A nanobody against ribosomal protein S6

The surface this nanobody covered was mostly a face of beta strands, with neighbouring loops and a short helical stretch near the C terminus. It mixed hydrophobic and aromatic side chains with charged ones. The target was 30S ribosomal protein S6 from a marine sediment metagenome. All structures and outcomes here are a structural model's predictions, plausible but untested by experiment.

The target sequence: MRRYEMMMITDSTLGEKEQEDLVSKVKDIISKYDAELYSIDKWGEKKLAYSIKGYDIGTYYVLFFSGSNELIEELKRVLKITEGIIRFRIFRREDLEKVE

The starting nanobody: QVQLQESGGGLVQPGGSLRLSCAASGSIDNIYHMGWYRQAPGKQREQVATILGSGQTFYADSVKGRFTISRDNAKNTVYLQMNSLKPEDTAVYYCNAELVDDDLNPSTSWGQGTQVTVSS

Predicted complex (target, then binder):
């Protein structure tokens, strides 16, 4: 089974509820594809090295999960058009696919 | 820039124990997880253990149940407790850190390594 890490930066000016809604959106997509979410690590706010989409500060999250290529394509499609998501990247973690 | 310094290696008899330490310094806020790898002479470097920022841990099958990775965030230090050591565990052990910059570009930092020798 393929394992992935997704790093995403959200708009830090959003309230707690809106931040939770963004995270829940990701969780719901993962669940829809019968994938397993292993962990979510909230790093908190960090100043960006340069403005991204007009933002200077973002809230960083790292998610670790398993899933199919279809899940990855859906995550990319949805998050690219989701207001409040400043940036995200998804990396396959082949090194974590053979360990427990 | 992140600097990693391993310590705690040495010579030990089969069945013995060692605790490795890896102290991180520099731009440590960019580290998102850390781990241990090892390389025996003539072999490729192999993963031993990884600890994620969430605290979740992973182990190679060959060490599971014998080795424990842990982190002390106050000291920016990761440990590898190695119990029930076998001659097959003889290798140079390397600490690594995986970092992400503000653009989410990943990179890896490595320590210089510490020798572990398990011999009668």
């Amino acid at each position: 089974m393929r394992r992935y890490e997704m790093m995403m930066i959200t708009d830090s000016t959003l309230g707690e509820k809106e931040q939770e809604d963004l995270v829940s959106k990701v969780k719901d997509i993962i669940s829809k594809y019968d994938a397993e979410l292993y962990s979510i690590d909230k790093w908190g706010e960090k100043k960006l090295a340069y403005s991204i989409k007009g933002y200077d500060i973002g809230t960083y999250y790292v998610l670790f999960f398993s899933g199919s290529n279809e899940l990855i394509e859906e995550l990319k499609r949805v998050l690219k058009i989701t207001e409040g998501i400043i940036r995200f990247r998804i990396f396959r973690r082949e090194d974590l696919e053979k360990v427990e | 820039q992140v600097q990693l310094q391993e310590s705690g290696g040495g010579l030990v008899q089969p069945g013995g124990s060692l605790r490795l330490s890896c102290a991180a310094s520099g731009s440590i806020d960019n580290i998102y997880h850390m781990g241990w790898y090892r390389q025996a002479p003539g072999k490729q470097r192999e993963q031993v253990a990884t600890i994620l920022g969430s605290g979740q841990t992973f182990y190679a099958d060959s060490v599971k149940g014998r080795f424990t990775i842990s982190r002390d965030n106050a000291k920016n230090t990761v440990y590898l407790q190695m119990n029930s050591l076998k001659p097959e565990d003889t290798a140079v052990y390397y600490c690594n850190a995986e970092l992400v910059d503000d653009d989410l570009n990943p990179s890896t930092s490595w320590g210089q390594g510490t020798q572990v020798t398990v011999s009668s």

Numbering runs sequentially along each chain, not by an antibody scheme. Each variant was compared with the parent sequence, meaning the best design up to that point.

The first variant changed the binder's tyrosine 32 to glutamine in CDR1 and valine 100 to tyrosine in CDR3. Predicted affinity held about level, so the parent stayed. Both original residues had rested against the target's Met7 and Trp43. Gln32 hydrogen-bonded to Trp43 and touched Val62, while Tyr100 lay against Met7 and Phe91 and hydrogen-bonded to Glu5. Lost bonds to the target's Lys46 and Arg93 may have offset these gains.

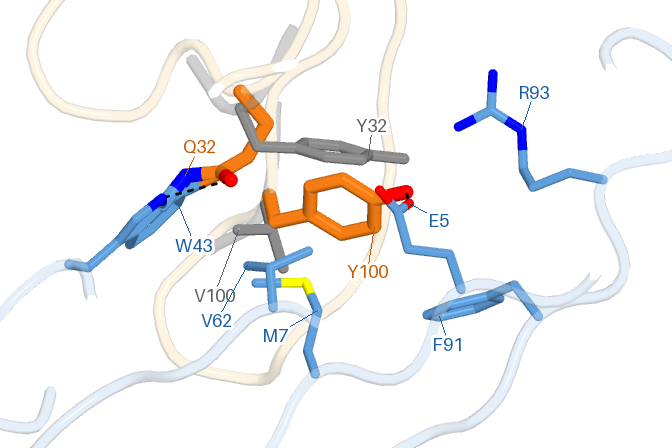
Tyrosine 32 to glutamine and valine 100 to tyrosine near the target's Glu5, Met7 and Trp43, with old side chains gray, new ones orange and target residues blue. Only one of the repeated predictions is pictured each time, with dashes for its possible hydrogen bonds; only those that persist from model to model count as bonds in the text.

Changing leucine 104 to alanine and asparagine 105 to tryptophan, both in CDR3, made predicted affinity fall sharply, and no reliable complex emerged. Leu104 had nestled among the target's Met7, Ile9, Tyr60, Arg87, Phe88 and Arg89, and Asn105 had hydrogen-bonded to Arg89. Alanine was probably too small for that space, though tryptophan may also have interfered.

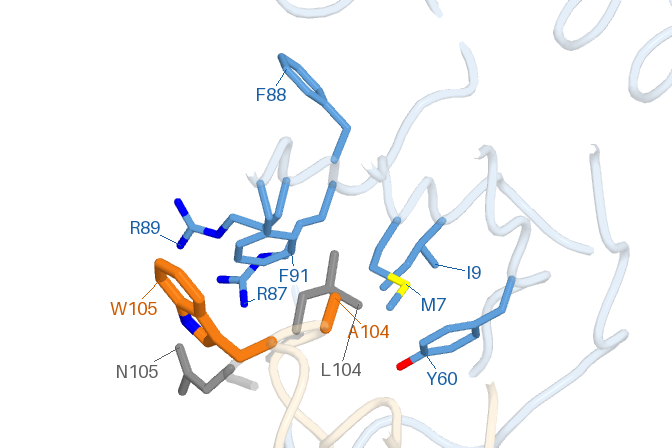
Leucine 104 to alanine and asparagine 105 to tryptophan, with the target's Ile9, Tyr60 and Arg89.

Tyrosine 32 to glutamate came with two CDR2 mutations, leucine 52 to phenylalanine and glycine 53 to serine. Predicted affinity fell steeply, and the binder's placement became uncertain. Leu52 had leaned on the target's Phe64, and Gly53 had only grazed Asp41. A charge where Tyr32 had covered Met7 and Trp43 was one plausible cost.

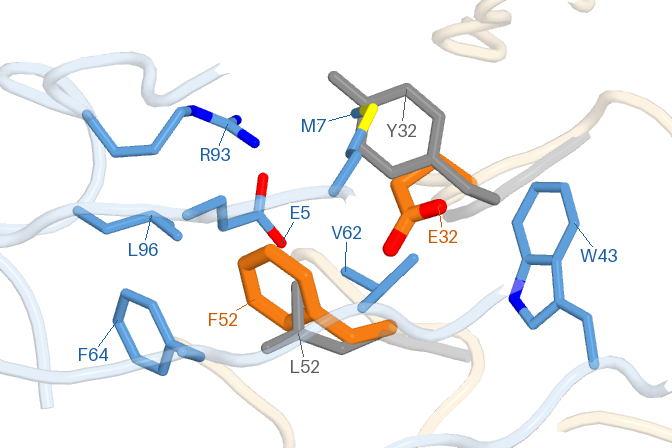
Tyrosine 32 to glutamate and leucine 52 to phenylalanine, overlaid on the parent's pose near the target's Met7, Trp43 and Phe64.

With histidine 33 to phenylalanine in CDR1 and leucine 104 to methionine, predicted affinity fell a long way. There was no dependable structure to inspect. Phenylalanine could not make His33's hydrogen bond to the target's Arg93, and flexible methionine may have fitted less snugly than branched leucine.

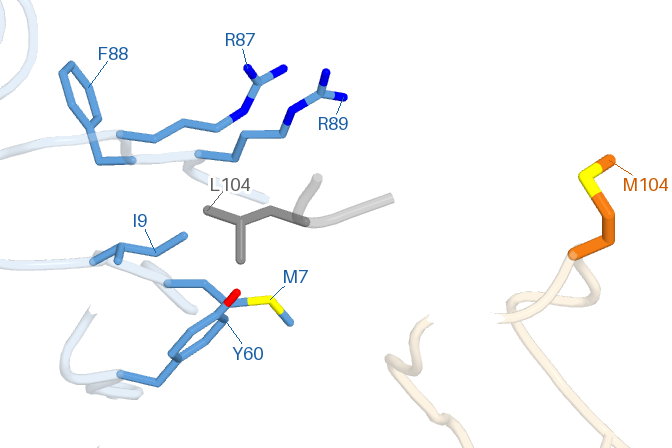
Leucine 104 to methionine, overlaid on the parent's pose among the target's Met7, Ile9 and Tyr60.

Aspartate 29 to phenylalanine in CDR1, with glutamine 56 to threonine in CDR2, brought a large fall in predicted affinity and no settled binding position. Asp29 had bonded to the target's Lys46 through its backbone, and Gln56 had merely brushed Tyr38, Ser39 and Phe64. These modest contacts did not explain the loss.

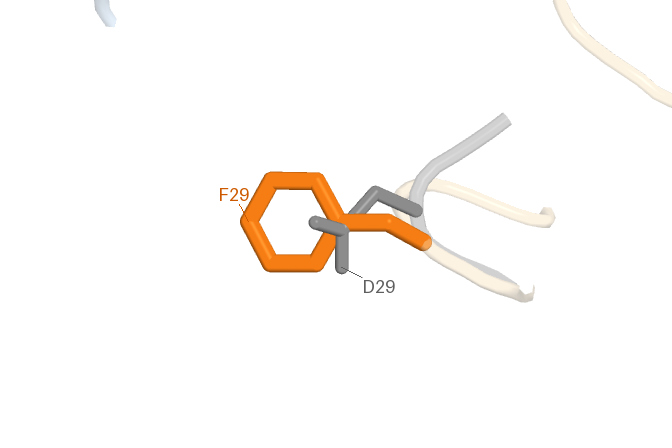
Aspartate 29 to phenylalanine, overlaid on the parent's pose, with no target residue close enough to draw.

Another variant took threonine 57 to tyrosine in CDR2 and aspartate 103 to glycine in CDR3. Predicted affinity fell, leaving the complex poorly defined. Thr57 had hardly reached the target's Glu100, but Asp103 had lain against Tyr50 and hydrogen-bonded to it. Glycine removed that side chain and may have loosened the loop.

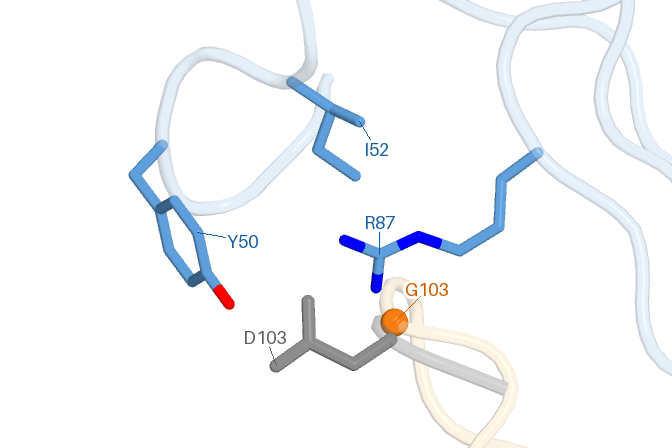
Aspartate 103 to glycine, beside the target's Tyr50, Ile52 and Arg87.

When phenylalanine 58 went to serine in CDR2 and aspartate 102 to phenylalanine in CDR3, predicted affinity fell heavily, with no trustworthy placement. Phe58 had covered the target's Phe64, Leu96, Val99 and Glu100, a patch too broad for serine. Asp102 had hydrogen-bonded to the backbone of Ala49, which a phenyl ring cannot do. Either loss could have mattered.

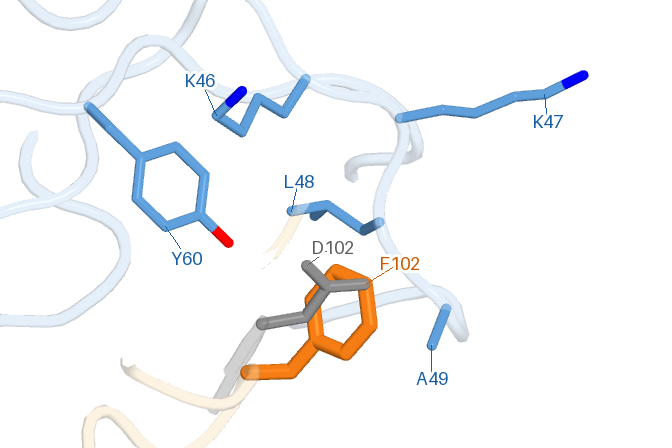
Aspartate 102 to phenylalanine, near the target's Leu48, Ala49 and Tyr60.

Leucine 104 to arginine and proline 106 to isoleucine, both in CDR3, sent predicted affinity far down, and the docking was unresolved. Arginine would have brought positive charge into a largely hydrophobic site flanked by the target's Arg87 and Arg89. Replacing Pro106 also removed a rigid residue that had rested on Phe91.

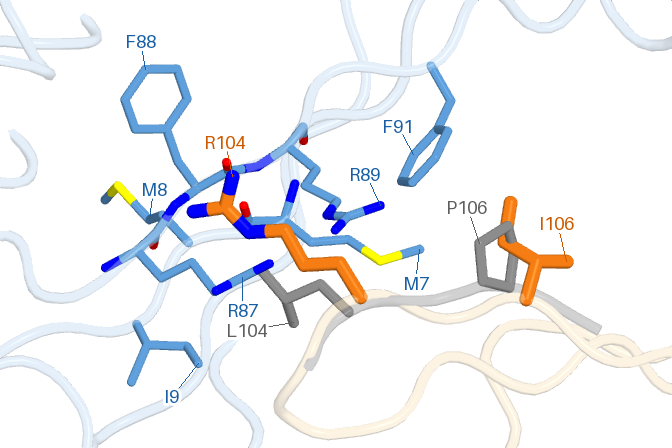
Leucine 104 to arginine and proline 106 to isoleucine, overlaid on the parent's pose near the target's Arg87, Arg89 and Phe91.

Phenylalanine 58 to valine, aspartate 103 to phenylalanine and asparagine 105 to arginine together lowered predicted affinity. The model could not place this variant with confidence. Valine offered less surface to the target's Phe64 and Leu96, phenylalanine could not hydrogen-bond to Tyr50, and Arg105 might have been repelled by Arg89.

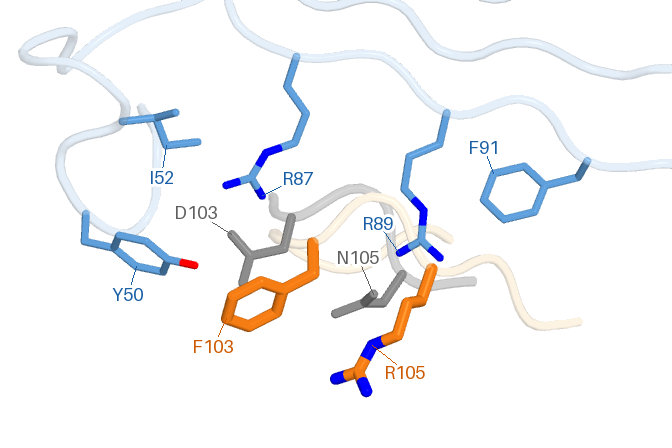
Aspartate 103 to phenylalanine and asparagine 105 to arginine, with the target's Tyr50 and Arg89.

With tyrosine 32 to leucine and aspartate 103 to arginine, predicted affinity rose, and this variant became the parent sequence. Leu32 kept contact with the target's Trp43 and traded Met7 for Val62, a suitable hydrophobic setting. Arg103 gave up backbone bonds to Arg87 and Arg89 but still lay against Tyr50 and hydrogen-bonded to it. A negative charge was therefore apparently unnecessary there, although neither mutation could be credited alone.

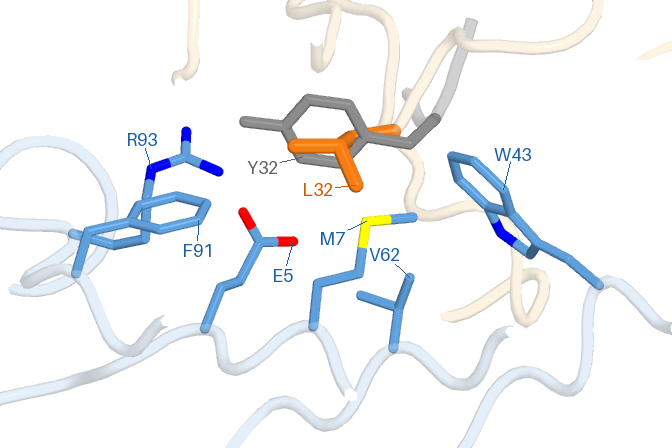
Tyrosine 32 to leucine, near the target's Met7, Trp43 and Val62.

Leucine 32 to phenylalanine and leucine 52 to phenylalanine caused predicted affinity to fall. The rings met the same target residues as the leucines, Trp43 and Val62 for position 32 and Phe64 for position 52. Despite new contacts from the framework, the binder's Phe58 lost touch with the target's Val99 and Glu100, suggesting that the added bulk shifted the fit.

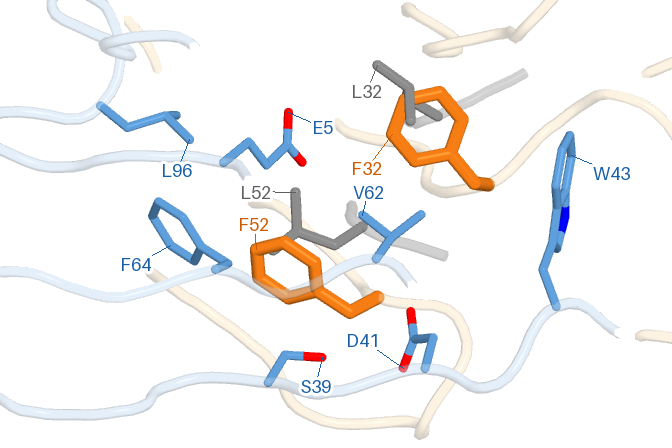
Leucine 32 to phenylalanine and leucine 52 to phenylalanine, with the target's Trp43, Val62 and Phe64.

For leucine 32 to valine with arginine 103 to threonine, predicted affinity fell. Val32 touched the target's Met7 as well as Trp43 and Val62. Thr103 stayed against Tyr50 and gained a backbone bond to Arg87, but lost the hydrogen bond to Tyr50. That may have contributed, though the contacts gave no clear explanation.

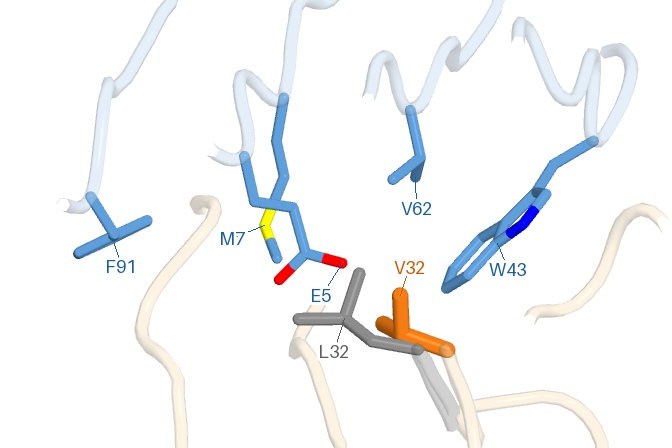
Leucine 32 to valine, near the target's Met7, Trp43 and Val62.

Glycine 53 to glutamate and proline 106 to tyrosine produced a steep fall in predicted affinity, without a credible complex. Glutamate would have put a negative charge beside the target's Asp41, and tyrosine may have fitted poorly where proline had met Phe91.

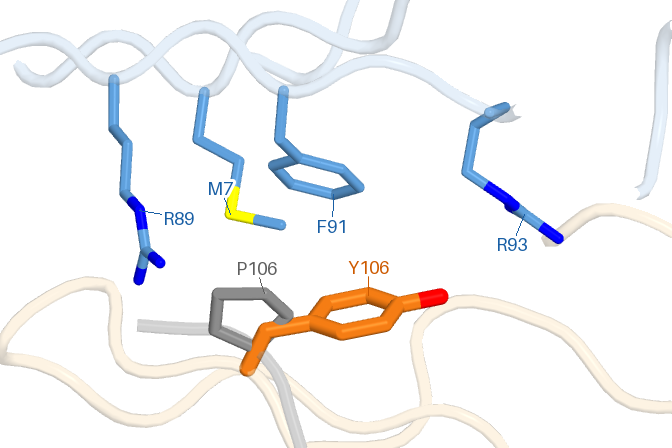
Proline 106 to tyrosine, near the target's Met7, Phe91 and Arg93.

After asparagine 30 to serine in CDR1 and proline 106 to lysine, predicted affinity rose, and both mutations were carried forward. Position 30 made only glancing contact in this variant and its parent. Lys106 kept the contact with the target's Phe91, added Met7 and formed a salt bridge with Glu5, despite the nearby positive Arg93. Lysine's hydrocarbon stem and charged tip seemed well suited to this mixed patch. The binder's His33 also moved from Arg93 to Glu5.

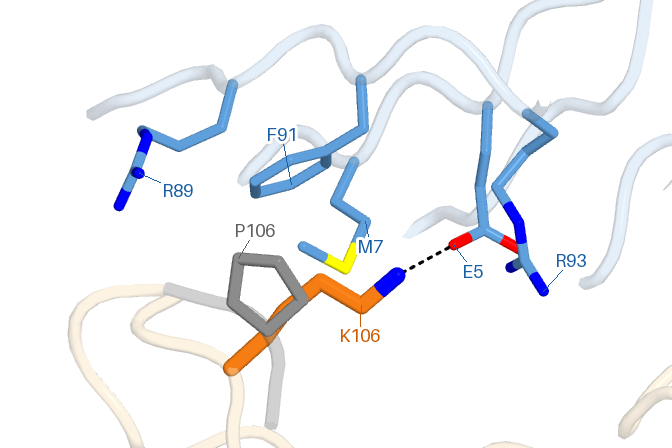
Proline 106 to lysine, with the target's Glu5, Met7, Phe91 and Arg93.

Histidine 33 to asparagine, glycine 53 to phenylalanine and asparagine 105 to glutamate raised predicted affinity, making a new parent sequence. Asn33 preserved the hydrogen bond to the target's Glu5. Phe53 spread across Asp41, Trp43 and Val62, where glycine had offered almost nothing. Glu105 turned a hydrogen bond with Arg89 into a salt bridge. Both new packing and charge pairing probably helped, but their shares were unknown.

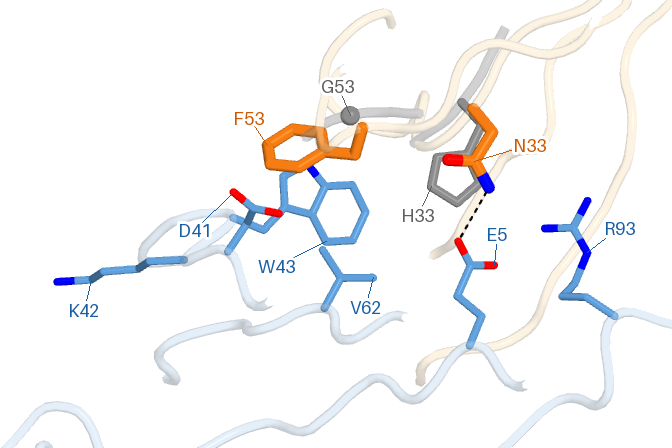
Glycine 53 to phenylalanine and histidine 33 to asparagine, with the target's Glu5, Asp41, Trp43 and Val62.

Phenylalanine 53 to methionine with glutamine 56 to leucine made predicted affinity fall sharply. Met53 scarcely reached the target's Asp41 and Trp43 and lost Val62. Leu56 settled against Tyr38, Ser39 and Phe64 but gave up glutamine's hydrogen bond to Ser39, and the binder's Asn33 lost its bond to Glu5. The new hydrophobic contacts apparently could not compensate.

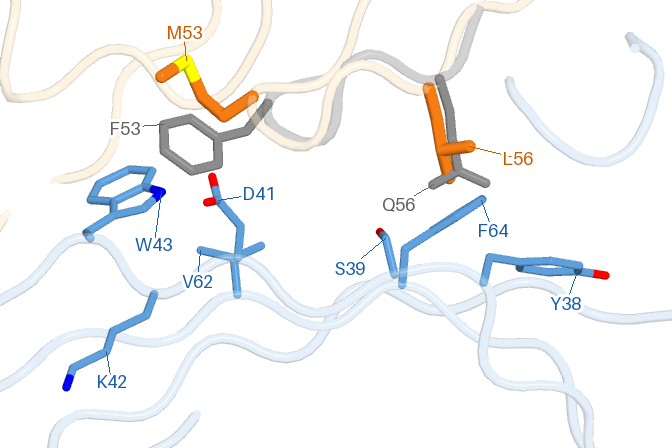
Glutamine 56 to leucine and phenylalanine 53 to methionine, with the target's Ser39, Asp41, Trp43 and Phe64.

Serine 54 to aspartate in CDR2 and aspartate 101 to tryptophan in CDR3 led to a large fall in predicted affinity and an uncertain placement. Ser54 had skirted the target's Ser39 and Asp41, and Asp101 had just brushed Tyr60. Repulsion from Asp41 or crowding by tryptophan could have been responsible.

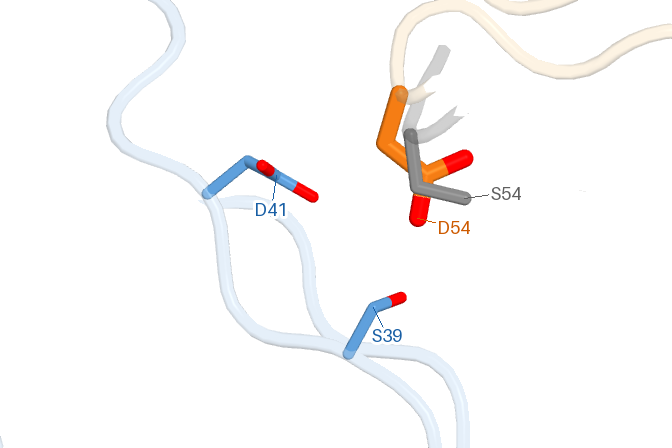
Serine 54 to aspartate, overlaid on the parent's pose beside the target's Ser39 and Asp41.

The best design overall carried Ser30, Leu32, Asn33, Phe53, Arg103, Glu105 and Lys106. Its predicted affinity was far above that of the start, and its interface was modelled with confidence.

Its sequence: QVQLQESGGGLVQPGGSLRLSCAASGSIDSILNMGWYRQAPGKQREQVATILFSGQTFYADSVKGRFTISRDNAKNTVYLQMNSLKPEDTAVYYCNAELVDDRLEKSTSWGQGTQVTVSS

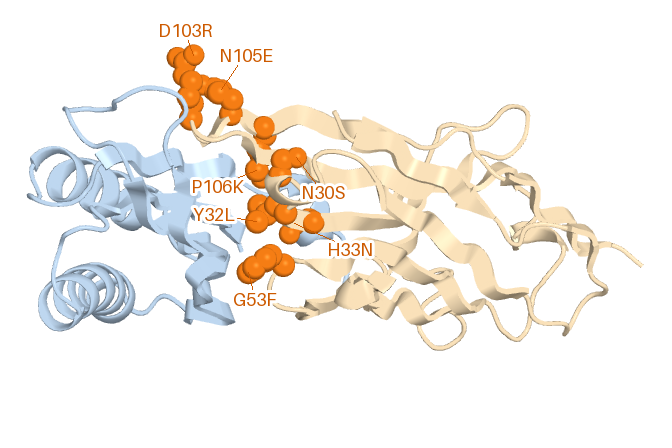
The final complex, with the target pale blue, the binder pale orange and side chains that differ from the start as orange spheres.

The predictions favored a binder that covered hydrophobic patches and paired with the charges around them. In CDR3, that meant Leu104 among the target's Met7, Ile9 and Tyr60, Val100 against Met7 and Trp43, and Asp102 bonded to the backbone of Ala49. Negative Glu105 faced Arg89, and long, positive Lys106 reached Glu5. Arginine was retained at 103, although its contact with Tyr50 was absent from the final model.

In CDR1 and CDR2, the predictions favored medium-sized Leu32 and aromatic Phe53 over the target's Trp43 and Val62, with Leu52 and Phe58 over Phe64 and Leu96. Polar Asn33 and Gln56 supplied hydrogen bonds to Glu5 and Ser39. They argued against replacing Leu104, shrinking Phe58, enlarging Leu52, or placing acids near the target's Asp41 and a base at 105 near Arg89. Because mutations always came in groups, each of these preferences remained an inference.